Designing an antibody Fv against a Parafrankia excisionase-family protein

The target is a DNA binding domain-containing protein of the excisionase family, from Parafrankia.

Target sequence: MPALASSAVASTSGGHTEPLLTLDEVCSELRITRSTFYDWRLKGLAPKCITLPSRKVRVERSELEAWKAALRDAE

Starting Fv: VH: QVQLVQSGAEVKKPGASVKVSCKASGYTFNVSAHHWVRQAPGQGLEWIGKIVLVYDTTHFNQKFEDRATLTVDRSTSTVYMELSSLRSEDTAVYYCAKLSHGYLAYWGQGTTVTVSS VL: DIQMTQSPSSLSASVGDRVTITCRTSGNINNKLAWYQQKPGKAPKLLIYNANTLADAVPSRFSGSGSGTDYTLTISSLQPEDFATYYCQHRYSLPWTFGGGTKVEIK

Predicted starting complex, target first:
């Protein structure tokens, strides 16, 4: 089996745990630029982030969905 | 986890003002809306208004529009409700609340405001 | 303003009874209705939203039904912990309004 076909499975340690989203994945899903995301983050408007020991930024799927829900509720 | 913690009980004289705080945690504060609801002793629930932080707007029940003010301190994740020109009929428990699924799912513990001579 | 009329205003029932509470609205609210439970000295707790959707961690004995201007909260088998006051509330338009409440007393 190709290694690429199981990369999400190979990286999963808790079975049902979703992978952490990268900044690029979040920006793509929201259809925004990285610059916009950083501006939102500065203003406290961005989804809650996790900073890894490597200093790379990640977002939990649950946090992104809660953030979207909060915007829907604000309308 | 969402938490809303309100300031303590207040006793006021008629004509005074009261300012109730609601400190929020566990969510992205600045994209949220916060609602205020009151309940007079032995009575039902009454919606006062909301502050919509992402759009920096406020909306009030017309009953309160000339006396109520909703403000925010974004640095402390705290929203405030101020009610001026207090009357005895403003004696109530005041709640802050946050939506989930479009409905008031998270509530503060309530702040008792007593207006008496 | 949309007026919310709950009935009955109070009721007494025994453990195990089926309890039905109604909420009538002065205009169509298009299922934008919630039910709340409130126990003495406590904040309201969301039970049902969007007329018929059970909120998280709410026992399945609670259900909501109705449409248009007529809505119902049902407790299929009343338990001692269900002693409380129940409120309906709409979010169809501003201002949001609540029903007058239904106090449920356990015999």
């Amino acid at each position: 089996m190709p290694a690429l076909a199981s990369s999400a499975v190979a990286s999963t340690s808790g079975g049902h745990t979703e992978p952490l989203l990268t900044l690029d994945e979040v920006c793509s899903e929201l259809r925004i630029t990285r610059s916009t995301f950083y501006d939102w983050r500065l203003k406290g408007l961005a989804p809650k982030c996790i900073t890894l020991p490597s200093r790379k930024v990640r977002v939990e799927r649950s946090e992104l969905e809660a953030w979207k829900a909060a915007l829907r509720d604000a309308e | 986890q969402v938490q809303l913690v309100q300031s303590g009980a207040e006793v006021k004289k008629p004509g005074a003002s009261v300012k109730v705080s609601c400190k929020a945690s566990g969510y992205t504060f600045n994209v949220s809306a916060h609602h205020w609801v009151r309940q007079a002793p032995g009575q039902g629930l009454e919606w006062i208004g909301k502050i919509v932080l992402v759009y920096d707007t406020t909306h009030f029940n017309q009953k309160f529009e000339d006396r109520a003010t909703l403000t925010v301190d974004r640095s402390t994740s705290t929203v405030y409700m101020e009610l001026s020109s207090l009357r005895s009929e403003d004696t109530a428990v005041y709640y802050c609340a946050k939506l989930s699924h479009g409905y008031l799912a998270y509530w503060g513990q309530g702040t008792t405001v007593t207006v008496s001579s | 303003d949309i007026q919310m009329t709950q009935s009955p205003s109070s009721l007494s029932a025994s453990v195990g009874d089926r309890v039905t509470i109604t909420c009538r609205t002065s205009g169509n609210i298009n299922n934008k209705l919630a039910w709340y439970q409130q126990k003495p000295g406590k904040a309201p707790k969301l039970l049902i939203y969007n007329a018929n959707t059970l909120a998280d961690a709410v026992p399945s004995r609670f259900s909501g039904s109705g449409s248009g201007t007529d809505y119902t909260l049902t407790i299929s088998s009343l338990q001692p912990e269900d002693f409380a006051t129940y409120y309906c509330q709409h979010r169809y338009s501003l201002p949001w309004t609540f029903g007058g409440g239904t106090k449920v007393e356990i015999k």

Every structure and outcome here is a computed view of the interface, not a laboratory measurement.

The first variant is VH Gly102Arg in CDR-H3, numbering sequentially along each chain. The glycine's backbone hydrogen-bonds to target Asp73. The resulting complex is predicted to be tighter than the starting one. Arginine keeps that bond and adds a salt bridge to target Glu75, probably suiting the target's acidic end. This becomes the running best.

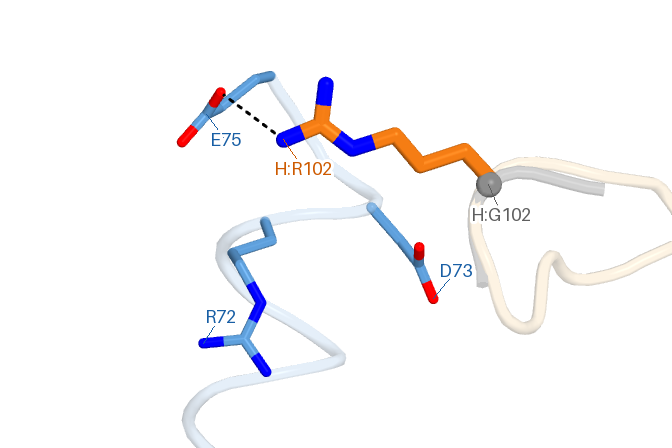
VH Gly102Arg, with the old residue gray, the new orange, and target Arg72, Asp73 and Glu75 blue. These views use one predicted model apiece and draw its polar contacts as dashes; the discussion ignores those that don't recur across predictions.

Next, VH Tyr55Phe in CDR-H2 accompanies VH Leu99Tyr in CDR-H3. Tyr55 grazes target Ala74, while Leu99 rests against target Asp73. With both mutations, the modelled complex seems far more loosely bound. No reliable pose emerges, so this variant cannot separate the lost hydroxyl from the added bulk.

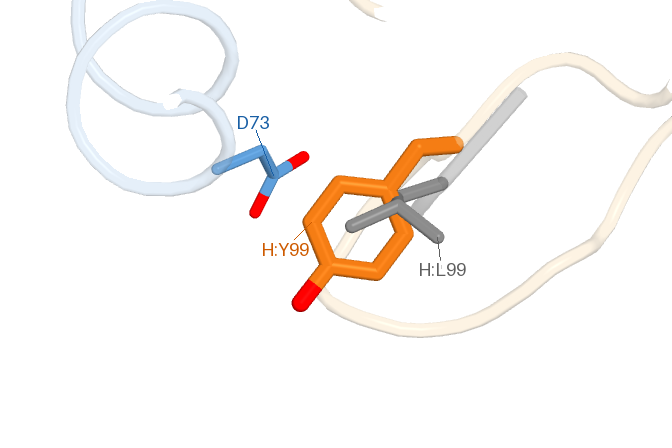
VH Leu99Tyr beside target Asp73.

VH Ser100Asn changes a CDR-H3 residue that only brushes target Asp73. Its predicted binding is on par with the running best, and serine stays. Asparagine is equally peripheral, and VH Val54 loses its packing against target Leu71 at no evident cost.

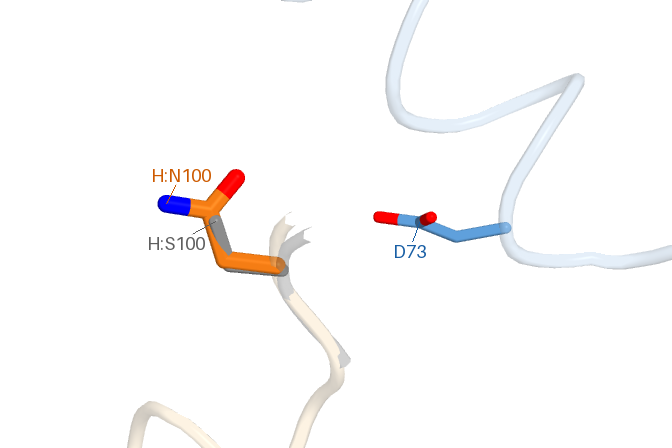
VH Ser100Asn near target Asp73.

VH Arg102Glu reverses the charge of the residue bonded to target Asp73 and Glu75. The complex is expected to be looser than with the running best. Both bonds vanish, leaving a glancing contact with target Arg72. The nearby acids probably repel glutamate.

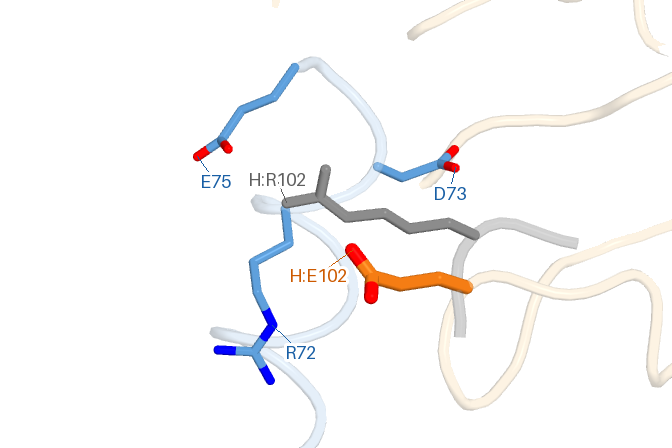
VH Arg102Glu with target Arg72, Asp73 and Glu75.

In CDR-H2, VH Val52Asp and Val54Leu replace valines lying against target Ala74 and Leu71, respectively. With this pair, the computed complex seems more loosely bound, and its arrangement is uncertain. Placing a charge against alanine may be costly, though neither mutation is tested alone.

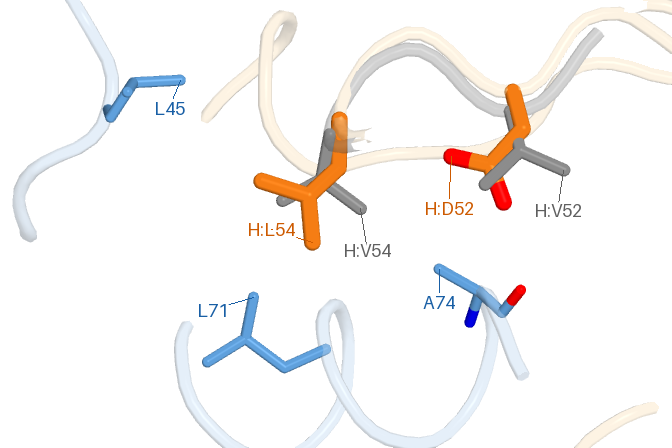
VH Val52Asp and Val54Leu with target Leu45, Leu71 and Ala74.

VH Val54Ile comes with VH His101Phe in CDR-H3. The valine meets target Leu71, and the histidine skims target Asp73. Predicted binding is weaker than that of the running best. Isoleucine only grazes target Leu71 and Ala74, and phenylalanine remains marginal, so the contacts offer no clear cause.

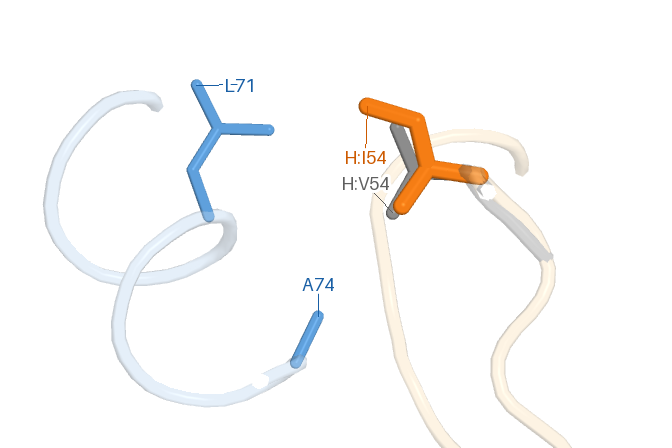
VH Val54Ile beside target Leu71 and Ala74.

VH Leu99Ile reshapes the side chain resting on target Asp73. The complex is predicted to be looser than with the running best. Isoleucine keeps the contact, but branching closer to the backbone may fit less comfortably.

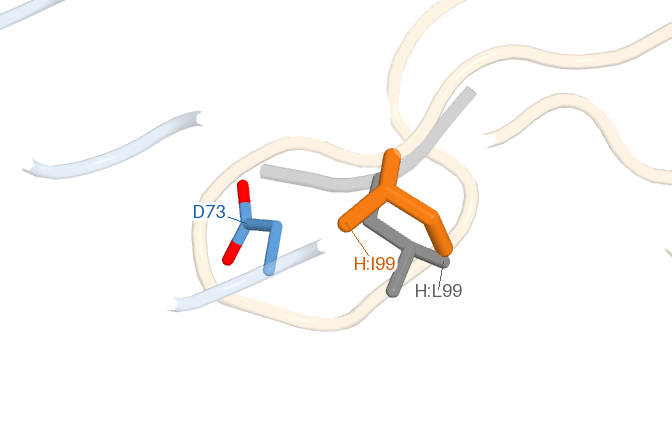
VH Leu99Ile next to target Asp73.

VH Val31Ile in CDR-H1 is paired with VH Tyr55Arg. The valine sits against target Leu45, Trp67 and Leu71, while the tyrosine hardly reaches target Ala74. With these mutations, the modelled complex seems more tightly bound, and both join the running best. Isoleucine adds target Ala70 to the valine's contacts. Arginine hydrogen-bonds to the backbone of target Ala74 and lies against Glu75, while VH Val54 slips off target Leu71. Fuller hydrophobic packing, the new bond, or both could explain the gain.

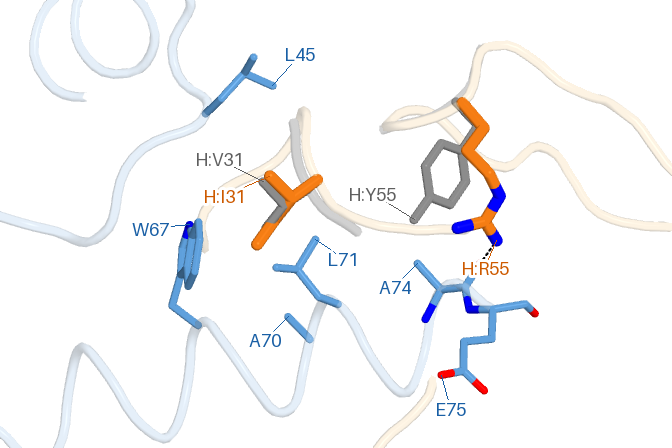
VH Val31Ile and Tyr55Arg with target Leu45, Trp67, Ala70, Leu71, Ala74 and Glu75.

VH Asn30Tyr replaces a CDR-H1 residue that hydrogen-bonds to the backbone of target Lys43. Binding is computed to be far weaker than that of the running best. Tyrosine settles on target Gly44 and Leu45, and other contacts shift. VH Thr28 loses target Leu45, while VH Arg55 loses its bond to target Ala74 and takes over the Glu75 salt bridge from VH Arg102. VH His101 gains a backbone hydrogen bond to target Asp73. The ring may be nudging the whole interface out of position.

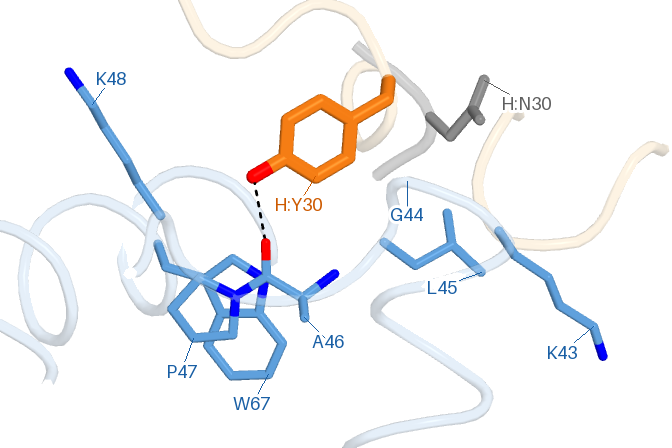
VH Asn30Tyr with target Lys43 through Lys48 and Trp67.

VH Lys50Phe alters a CDR-H2 residue just within reach of target Glu75. The complex is expected to be looser than with the running best. Phenylalanine finds no lasting contact, and the lysine's charge may have helped from a distance.

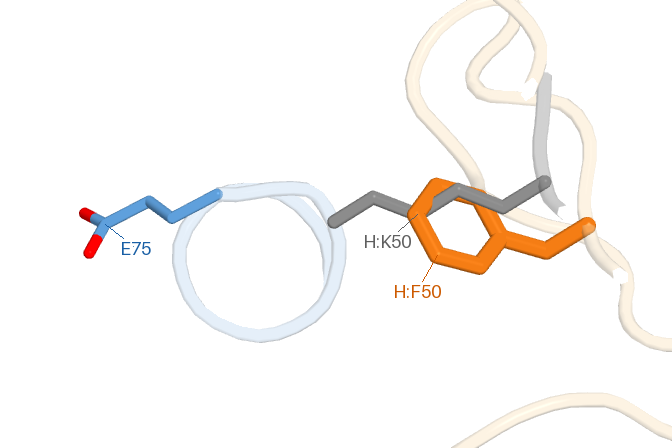
VH Lys50Phe with target Glu75.

VH Val54Trp enlarges a side chain that now only brushes target Leu71 and Ala74. With tryptophan, the predicted complex seems more loosely bound. The ring merely skims target Leu45 and Ala74, and VH Arg55 loses its bond to the latter, perhaps through crowding.

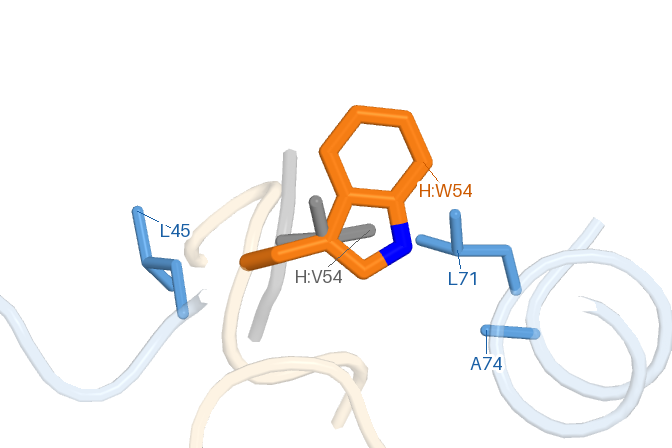
VH Val54Trp near target Leu45, Leu71 and Ala74.

VH Leu99Tyr now appears alone, replacing the leucine against target Asp73. Its predicted binding is far weaker than that of the running best, with no dependable pose. The ring is probably too large, and it could account for the earlier result alongside VH Tyr55Phe.

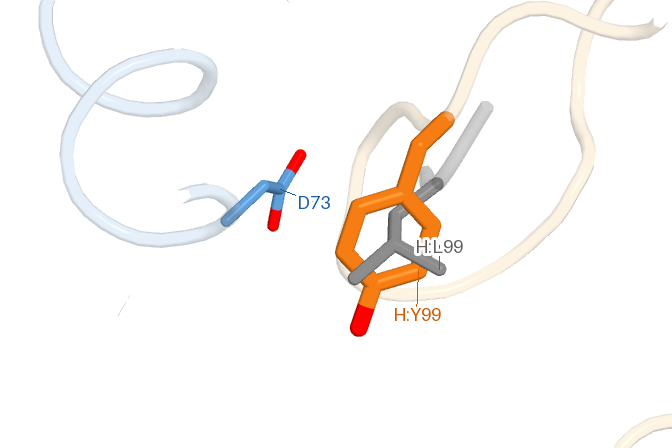
VH Leu99Tyr with target Asp73.

VH Val54Ala trims the valine at the fringe of target Leu71 and Ala74. The complex is computed to be looser than with the running best. Alanine makes no consistent contact, suggesting that even valine's light touch, or its support of the loop, is useful.

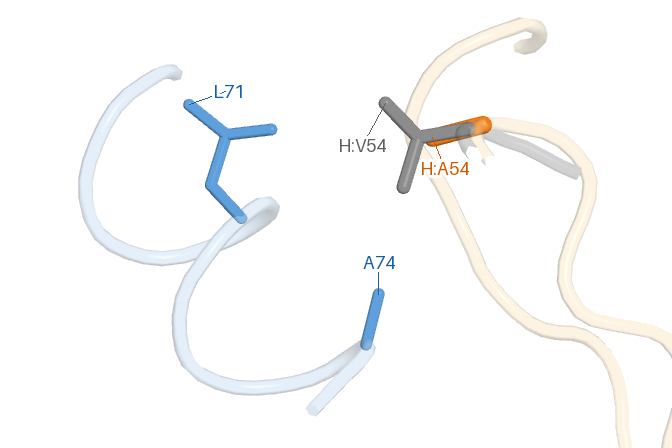
VH Val54Ala with target Leu71 and Ala74.

VH Ile31Tyr changes the residue nestled among target Leu45, Trp67, Ala70 and Leu71. With tyrosine, the modelled complex seems far more loosely bound. The binder cannot be placed reliably, plausibly because this hydrophobic patch has no room for a ring with a polar tip.

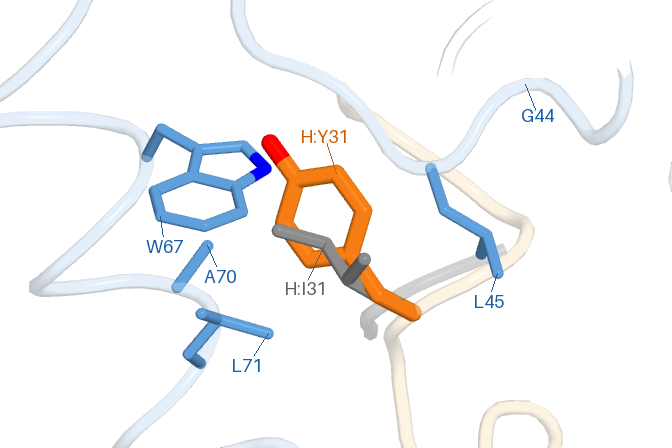
VH Ile31Tyr among target Gly44, Leu45, Trp67, Ala70 and Leu71.

VH Val54Leu and Leu99Val alter the light contact with target Leu71 and Ala74 and the packing against target Asp73. Predicted binding is weaker than that of the running best. The new leucine meets target Ala74, the valine retains Asp73, and VH His101 gains a backbone bond to that aspartate. However, VH Ala33's packing and VH Arg55's bond to target Ala74 disappear, as does VH Arg102's salt bridge. These losses may outweigh the gains.

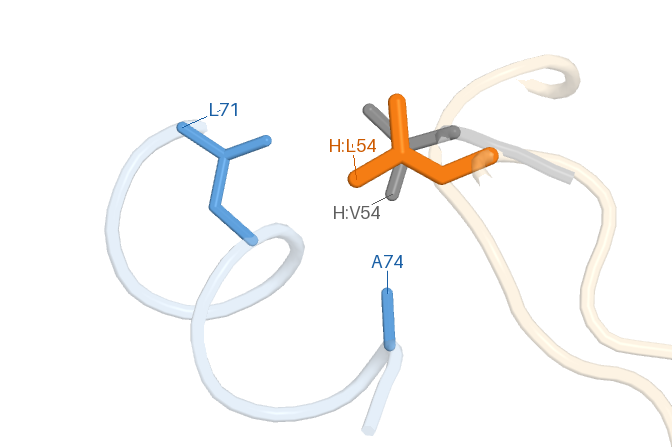
VH Val54Leu beside target Leu71 and Ala74.

VH Thr28Tyr, in CDR-H1, replaces a small residue lying against target Leu45 and Trp67. The complex is predicted to be far tighter, and this becomes the running best. Tyrosine contacts target Pro47, Lys48, Ala66 and Trp67, and hydrogen-bonds to Glu63 and the Lys48 backbone. Bridging the target's loop and helix apparently more than repays the loss of VH Asn30's bond to target Lys43.

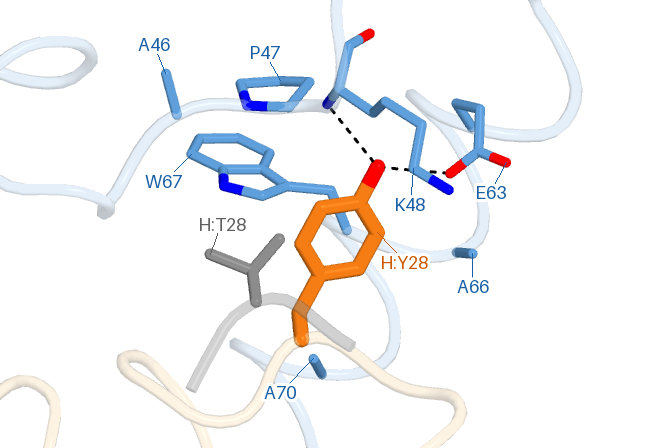
VH Thr28Tyr with target Pro47, Lys48, Glu63, Ala66 and Trp67.

VH Tyr28Leu puts an aliphatic side chain in place of that bridging ring. With leucine, the computed complex seems more loosely bound. It only grazes target Ala46, Pro47, Lys48 and Trp67. VH Asn30 regains target Lys43, but VH Arg102 approaches the like-charged target Arg72. Hydrophobicity alone seems unable to replace tyrosine's reach and hydrogen bonds.

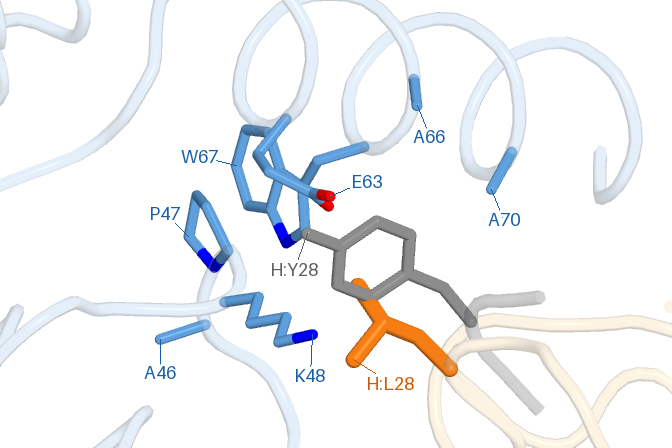
VH Tyr28Leu with target Ala46, Pro47, Lys48, Glu63 and Trp67.

VH Asn30Lys replaces an asparagine now hydrogen-bonded to the backbone of target Gly44. Predicted binding is on par with the running best, so asparagine stays. Lysine leans on that same glycine, apparently an even trade of bonding for packing.

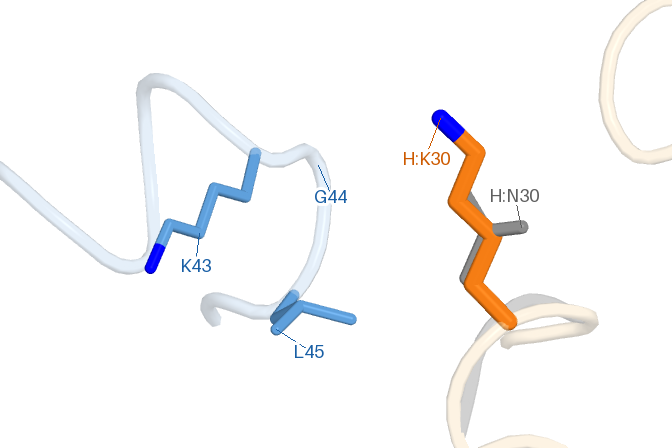
VH Asn30Lys near target Lys43, Gly44 and Leu45.

The best design carries VH Thr28Tyr, Val31Ile, Tyr55Arg and Gly102Arg, with VL unchanged. It is predicted to bind far more tightly than the start, through a confidently modelled interface.

Final Fv: VH: QVQLVQSGAEVKKPGASVKVSCKASGYYFNISAHHWVRQAPGQGLEWIGKIVLVRDTTHFNQKFEDRATLTVDRSTSTVYMELSSLRSEDTAVYYCAKLSHRYLAYWGQGTTVTVSS VL: DIQMTQSPSSLSASVGDRVTITCRTSGNINNKLAWYQQKPGKAPKLLIYNANTLADAVPSRFSGSGSGTDYTLTISSLQPEDFATYYCQHRYSLPWTFGGGTKVEIK

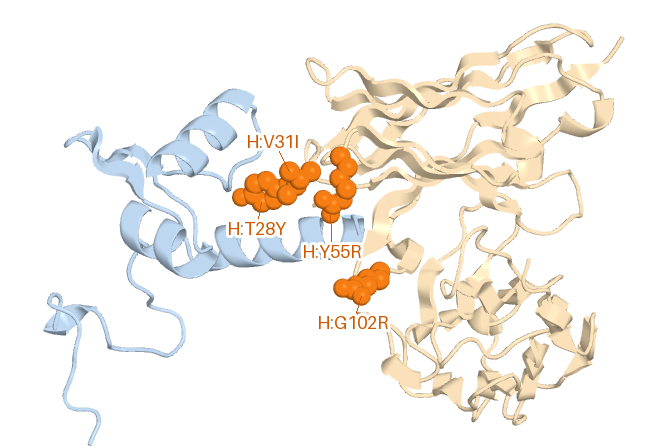
The final complex, with the target pale blue, the binder pale orange and the mutated side chains as orange spheres.

The predictions favor a binder that uses VH to grip the target's last helix and the neighboring loop. In CDR-H1, they favor tyrosine at 28 for both packing and hydrogen bonds, and a branched aliphatic residue at 31 against target Leu45, Trp67, Ala70 and Leu71. Asparagine or lysine serves at VH 30. VH Ala33 and Val52 provide small nonpolar surfaces for target Ala74, while VH Leu99 and the backbone of VH Arg102 hold target Asp73.

Positive charge at VH 50, 55 and 102 appears to suit the target's acidic end, although Arg55 is never tested alone and contacts with target Glu75 are not among the final model's firm ones. The predictions argue against glutamate at VH 102, aromatic rings at VH 30, 31, 50 or 99, and possibly aspartate at VH 52. They also favor leaving VH Val54 and Leu99 in place, since every variant that changes either fares worse.